The target is copper resistance protein CopC from Alphaproteobacteria.

Target sequence: MNGLTSMNRLAFARYLTIALLTGVTTLYLAAAAMAHSPLSKSMPADGETVSSTPAELQLQFRGEAKLVKLSLSQDGTDIPLGDSHLMQIATQHVVALPALSAGSFEVRWRALSADGHVIKGNFDFTVGE

Starting binder sequence: QYNYSPEEFEEFSKAALEIFEKSDNPDDDDELDRLFDEAAGGDVRRKIDMLSEFYNYYRKQQQ

Modelled complex:
């Protein structure tokens, strides 16, 4: 094996190794990001302004999940929801709401996914007059 | 269906509460997830059951 030929093969091997590591790393990061995208939608939607007071929240997950924590606040003040909606396994969770005034609201939630991960998130909505 | 002894439930619940109480972010569940993953030995159903029992325990502590 001549020195020139050996040098070309080593350069090729280095490029292939770098390309493989880069490709594997990129694929892993993309898979991890998708695995942590837990809520497919909500009603009200995140950032939505609704013209009438919603009677319920709807949380839609990508797969079955057990809702373990849900809080609603307006201007930093917690609005009690009770706990009858918690610990249920479903892809869609429907949670009855008390009468809400106009204003801005934050929902914070936690769930156990079917693949054994603790998942969490939040969304906001506004009730107009 | 896996059942947990009362002693196993109490041990993990105490350990999990200590993690929550030491966290600057009391809603941070990442360390809890790792703890129960190890305790379940990679059994996803066992992990979900153990976490479910912990969240019931935690919820009752919150009044």
């Amino acid at each position: 094996m001549n020195g020139l030929t050996s040098m070309n093969r080593l350069a090729f091997a280095r490029y292939l190794t770098i390309a493989l590591l880069t490709g594997v790393t990129t694929l892993y990061l993309a898979a991890a990001a998708m695995a942590h995208s837990p809520l497919s939608k909500s009603m009200p939607a995140d950032g939505e302004t609704v013209s009438s007071t919603p009677a319920e929240l709807q949380l839609q997950f990508r797969g079955e999940a057990k809702l373990v924590k849900l809080s609603l606040s307006q201007d930093g003040t917690d609005i009690p929801l009770g706990d009858s909606h918690l610990m249920q396994i479903a892809t869609q969770h429907v949670v009855a709401l008390p009468a809400l005034s106009a204003g801005s609201f934050e929902v914070r939630w936690r769930a156990l996914s079917a693949d054994g991960h603790v998942i969490k998130g939040n969304f906001d909505f506004t009730v107009g007059e | 269906q896996y059942n947990y002894s009362p002693e196993e439930f109490e041990e993990f619940s105490k350990a999990a509460l200590e993690i929550f109480e030491k966290s600057d972010n009391p809603d941070d569940d990442d360390e809890l997830d790792r703890l129960f993953d190890e305790a379940a030995g990679g059994d996803v159903r066992r992990k979900i059951d153990m976490l479910s029992e912990f969240y019931n325990y935690y919820r009752k502590q919150q009044q």

Every structure and binding outcome here is predicted by computation, not measured.

## Mutant 1: I48W

Ile48, in the binder's third helix, rests against the target's Gly116. What happens when it becomes a bulkier tryptophan?

Result: Predicted binding is weaker, and the starting sequence remains the working design. The mutant cannot be placed reliably on the target, perhaps because the indole lacks room so near the target's backbone.

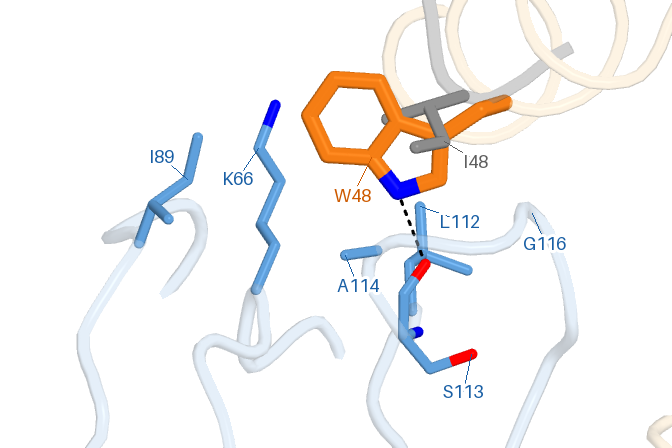
I48W, with the old side chain gray, the new one orange, and target residues, including Leu112, Ala114 and Gly116, blue. Only one of the repeated predictions is pictured each time, with dashes for its possible hydrogen bonds; the text goes by what most predictions agree on, which may be fewer bonds.

## Mutant 2: D29Y

Asp29, in the binder's second helix, forms a salt bridge with target Arg110 and touches Val118. Can tyrosine take its place?

Result: The mutant ranks lower. Its binding geometry is uncertain, but a neutral ring cannot form a salt bridge, a likely cost.

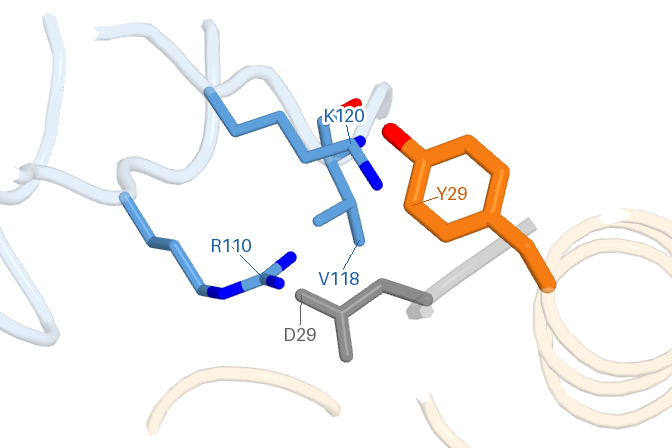
D29Y laid onto the earlier design's pose, beside target Arg110, Val118 and Lys120.

## Mutant 3: Y55L

The binder's Tyr55, in helix 3, lies against Val68 and Leu112 on the target's strands. How does leucine fare on this nonpolar patch?

Result: Predicted binding is reduced, and no dependable complex emerges. Hydrophobicity alone may be insufficient here.

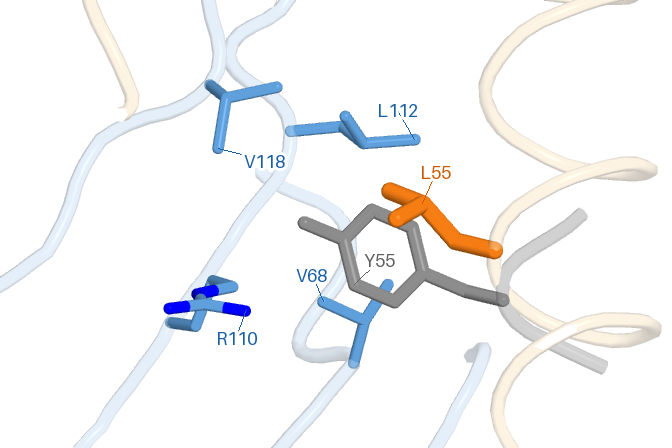
Y55L with target Val68, Arg110, Leu112 and Val118.

## Mutant 4: L32V

Leu32, in binder helix 2, makes no consistent contact with the target. Does shortening it to valine matter?

Result: Predicted binding is improved, and L32V enters the working design. Val32 has no regular target partner either, but binder Asp29 gains a salt bridge to target Lys120, and binder Tyr55 now meets target Arg110. The smaller side chain may let the helices settle differently.

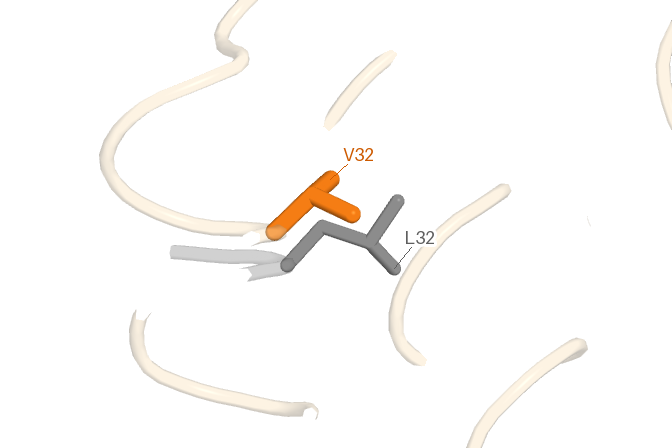
L32V, with no target residue close enough to draw.

## Mutant 5: S52T

Ser52, in binder helix 3, hydrogen-bonds to target Lys66. What does threonine's extra methyl group do?

Result: This mutant ranks higher and becomes the working design. The same hydrogen bond remains, so the contacts do not explain the gain. Branching may hold the hydroxyl steadier.

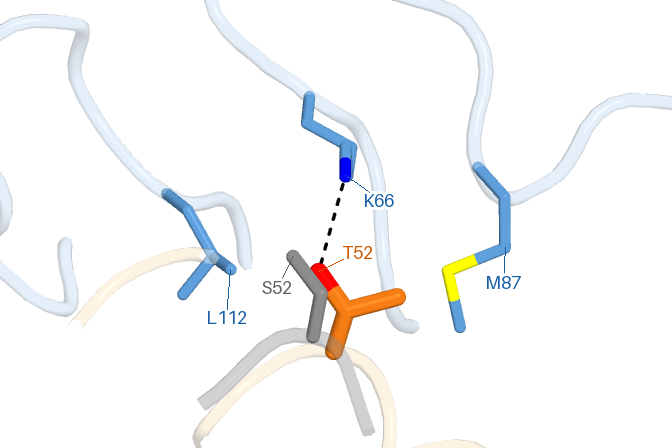
S52T near target Lys66, Met87 and Leu112.

## Mutant 6: R59K

Farther along binder helix 3, Arg59 forms a salt bridge with Asp83 in a target loop. How does lysine, also positive, compare?

Result: Predicted binding is much weaker, and the change is dropped. Lys59 still pairs with Asp83, leaving the loss unexplained.

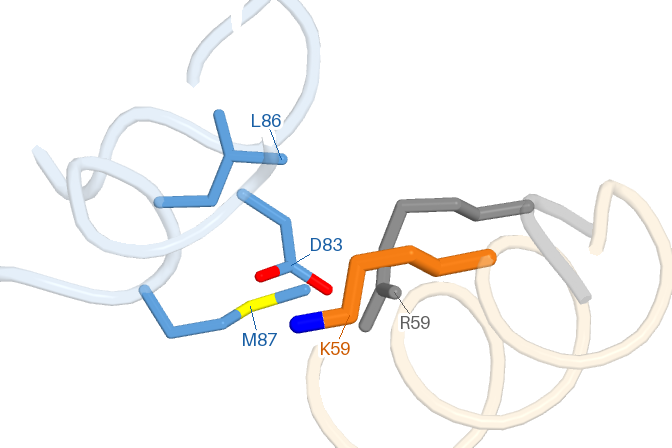
R59K near target Asp83, Leu86 and Met87.

## Mutant 7: N56I

Asn56, in binder helix 3, only grazes target Met87. What if this polar residue becomes isoleucine?

Result: Predicted binding is stronger, so N56I joins L32V and S52T in the working design. Ile56 settles against Met87, whose nonpolar side chain probably suits a hydrocarbon neighbor better than an amide.

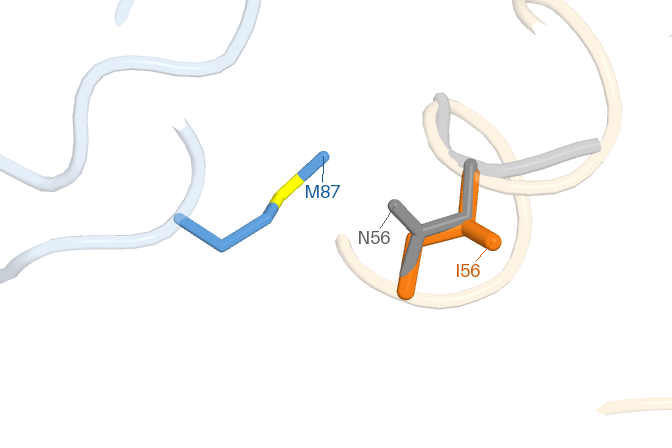
N56I beside target Met87.

## Mutant 8: Y55F

Binder Tyr55 now touches target Val68, Arg110, Leu112 and Val118. What follows when phenylalanine replaces it, removing only the hydroxyl?

Result: The mutant ranks far lower. The binder shifts, the ring loses contact with Arg110, and binder Asp27 loses its salt bridge to that same arginine. The hydroxyl may help organize this polar edge of the patch.

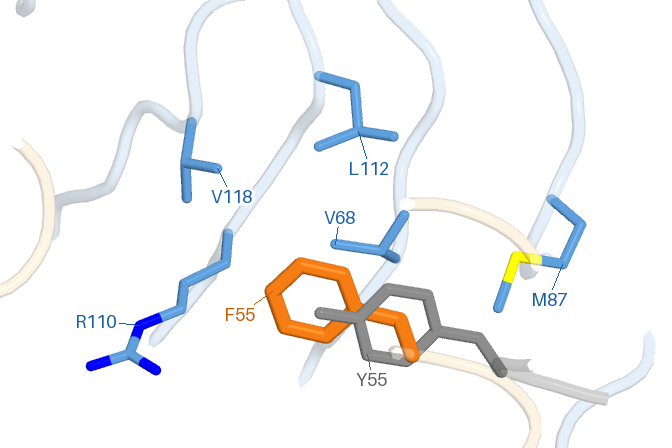
Y55F among target Val68, Met87, Arg110, Leu112 and Val118.

## Mutant 9: Y55W

Could tryptophan, with larger rings and a hydrogen-bond donor, cover the patch that binder Tyr55 occupies around target Leu112?

Result: Predicted binding is greatly reduced, with no convincing placement of the binder. Together with leucine and phenylalanine, this suggests that the site favors both tyrosine's shape and its hydroxyl.

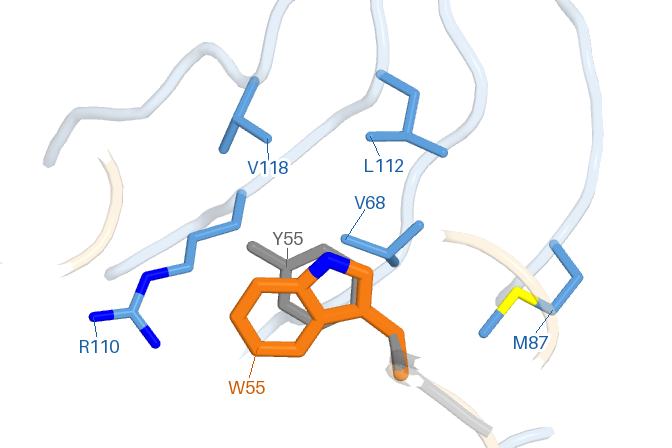
Y55W among target Val68, Met87, Arg110, Leu112 and Val118.

## Mutant 10: V44N

Val44, in binder helix 3, leans on Asp115 in a target loop. How does polar asparagine do beside this charged residue?

Result: It ranks far below the working design, and the bound arrangement is uncertain. Valine may supply nonpolar packing against the loop that asparagine cannot.

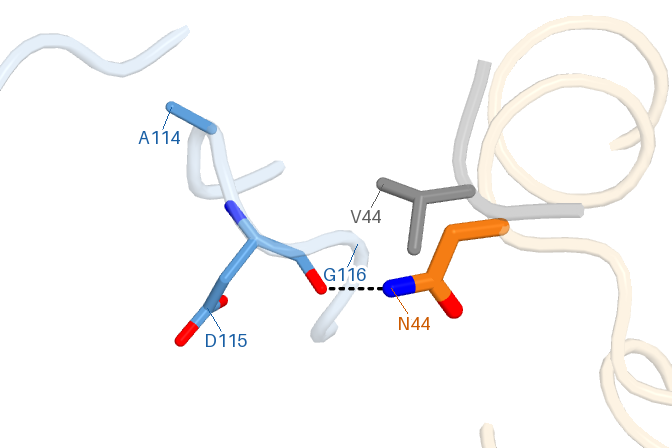
V44N beside target Ala114, Asp115 and Gly116.

## Mutant 11: I48K

Binder Ile48 meets the target at Gly116. What is the effect of a flexible, charged lysine there?

Result: Predicted binding is far weaker. Lys48 nevertheless keeps the Gly116 contact and adds a hydrogen bond to the backbone of target Ala114. Partly burying a charge may cost more than that bond returns. As with tryptophan, the site appears to prefer something compact and nonpolar.

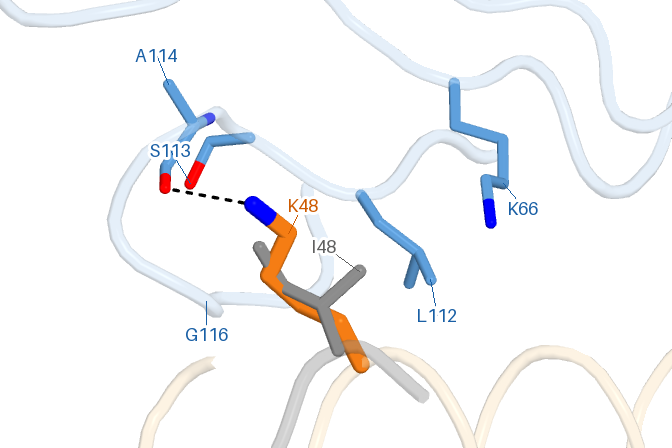
I48K near target Lys66, Leu112, Ala114 and Gly116.

## Mutant 12: D29Y

Binder Asp29 now bridges to both Arg110 and Lys120 of the target while touching Val118. How does tyrosine fare in this setting?

Result: Predicted binding is sharply reduced. Tyr29 lies against Arg110 and Val118, but both salt bridges vanish, and binder Tyr55 loses contact with Val118. Both D29Y mutants point to a need for negative charge.

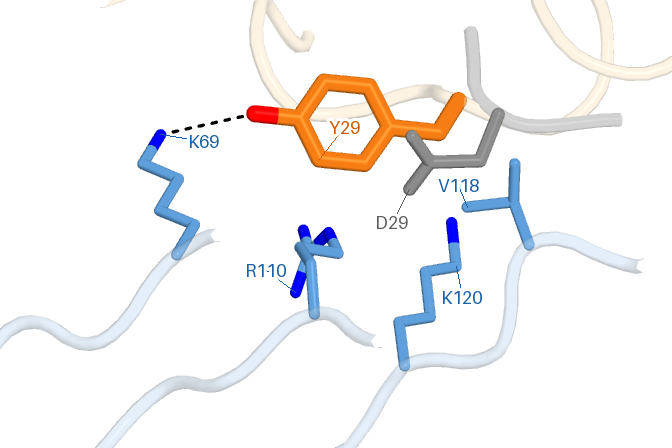
D29Y with target Lys69, Arg110, Val118 and Lys120.

## Mutant 13: F36R

Phe36, in binder helix 2, has no lasting contact with the target. What does arginine do in its place?

Result: The mutant ranks much lower and finds no well-defined position on the target. Phenylalanine may support the binder's own core, which a charge could disturb.

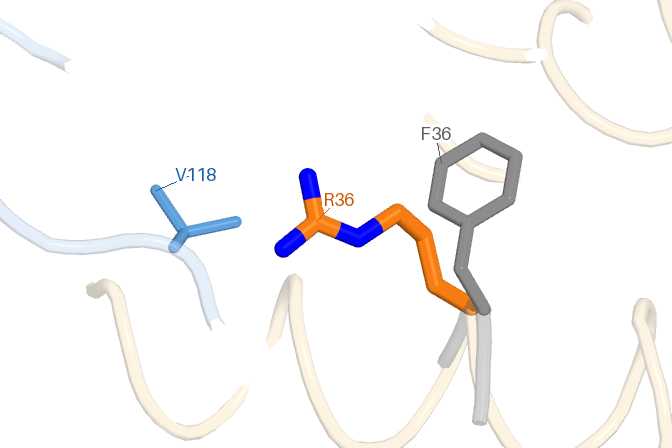
F36R laid onto the earlier design's pose, near target Val118.

## Mutant 14: T52Q

Binder Thr52 hydrogen-bonds to target Lys66. What comes of giving it glutamine's longer reach?

Result: Predicted binding is much weaker, although Gln52 keeps the bond and adds packing against target Lys66 and Met87. These contacts do not account for the drop; immobilizing a flexible side chain may be costly.

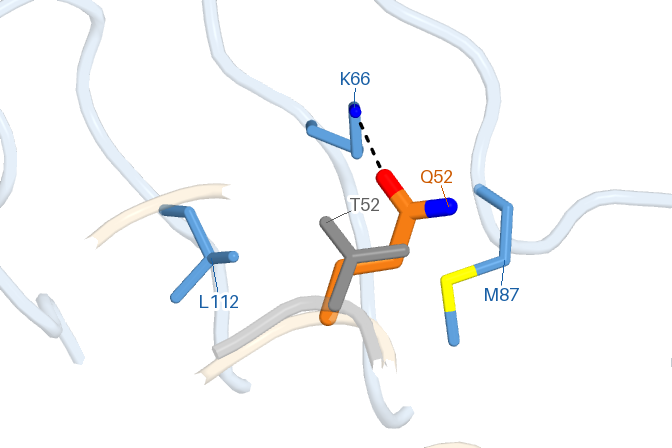
T52Q near target Lys66, Met87 and Leu112.

## Mutant 15: T52I

Isoleucine is branched like threonine but nonpolar. Can it replace binder Thr52 opposite target Lys66?

Result: Predicted binding is greatly reduced, and the modelled complex is unreliable. Isoleucine's side chain cannot make the hydrogen bond. Given the glutamine outcome, both small size and polarity seem to matter.

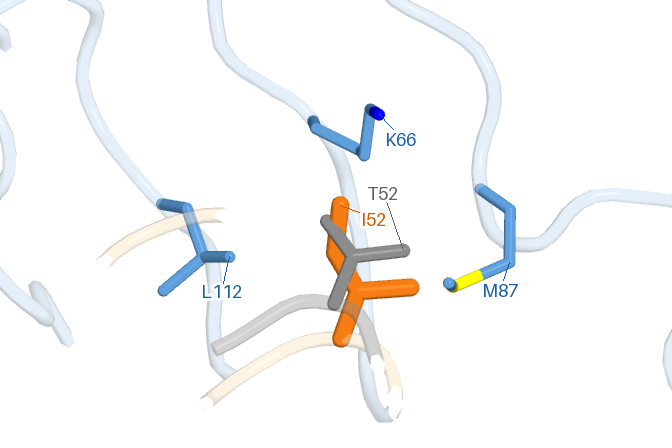
T52I near target Lys66, Met87 and Leu112.

## Mutant 16: R59K

With Ile56 in the binder, its Arg59 pairs with target Asp83, touches Leu86 and hydrogen-bonds to the backbone of Gly82. How does lysine compare here?

Result: Predicted binding is improved, and R59K is kept. Lys59 gives up the Gly82 bond, retains the salt bridge and nestles against Asp83 and Leu86. Binder Tyr55 trades its contact with target Val118 for one with Lys69. Only N56I separates this mutant from mutant 6, so Ile56, a helical turn away, may alter how lysine fits the loop.

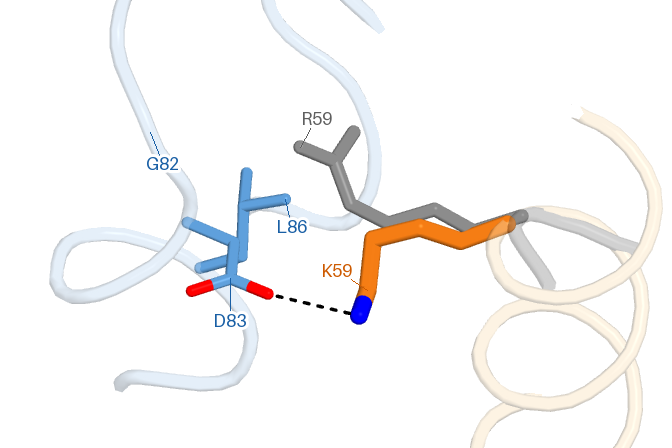
R59K beside target Gly82, Asp83 and Leu86.

## Mutant 17: L51Y

Leu51, in binder helix 3, sits on target Leu112 and Val118. What happens with a tyrosine ring there?

Result: The mutant ranks far lower, so the working design keeps leucine. No clear binding mode emerges; tyrosine may be too large or too polar for this spot.

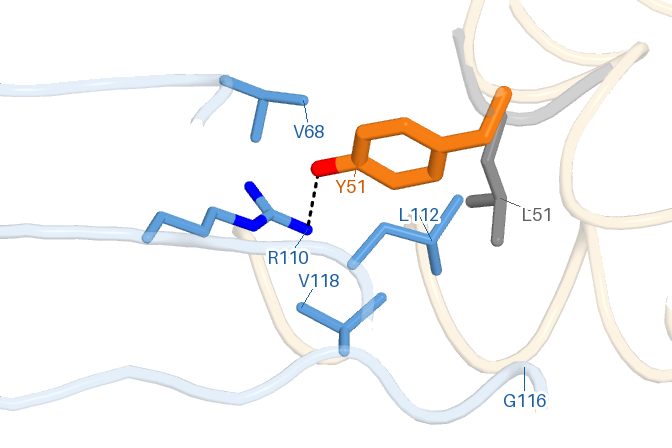
L51Y among target Val68, Arg110, Leu112, Gly116 and Val118.

## What the predictions favor

The best design carries L32V, S52T, N56I and R59K. Its predicted binding is much stronger than the starting design's, and its interface is modelled with confidence.

Final sequence: QYNYSPEEFEEFSKAALEIFEKSDNPDDDDEVDRLFDEAAGGDVRRKIDMLTEFYIYYKKQQQ

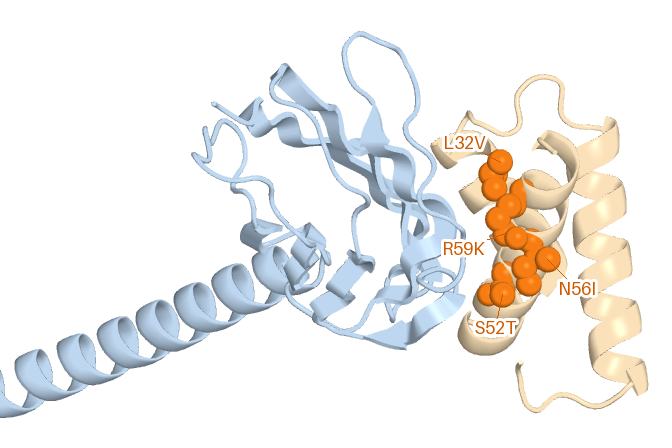
The final complex, with the target pale blue, the binder pale orange and the changed side chains as orange spheres.

The predictions favor acidic binder residues facing the target's basic ones: Asp27 with Lys69 and Arg110, and Asp29 with Arg110 and Lys120. Binder Asp33 and Lys47 hydrogen-bond to the target's backbone at Val118 and Gly116, respectively, though they, like Asp27, were never varied.

Along binder helix 3, they favor aliphatic side chains at 44, 48, 51 and 56, a small hydroxyl-bearing threonine at 52, and tyrosine at 55. At 59, a positive charge meets target Asp83, with lysine preferred only once Ile56 is present. Away from direct contact, they favor valine at 32 and keeping phenylalanine at 36.

They disfavor large rings at 48 and 51, positive charge at 36 and 48, asparagine at 44, a long or nonpolar side chain at 52, and losing the acid at 29. Extra contacts alone do not ensure stronger predicted binding, and a change can fare differently once a neighbor has changed.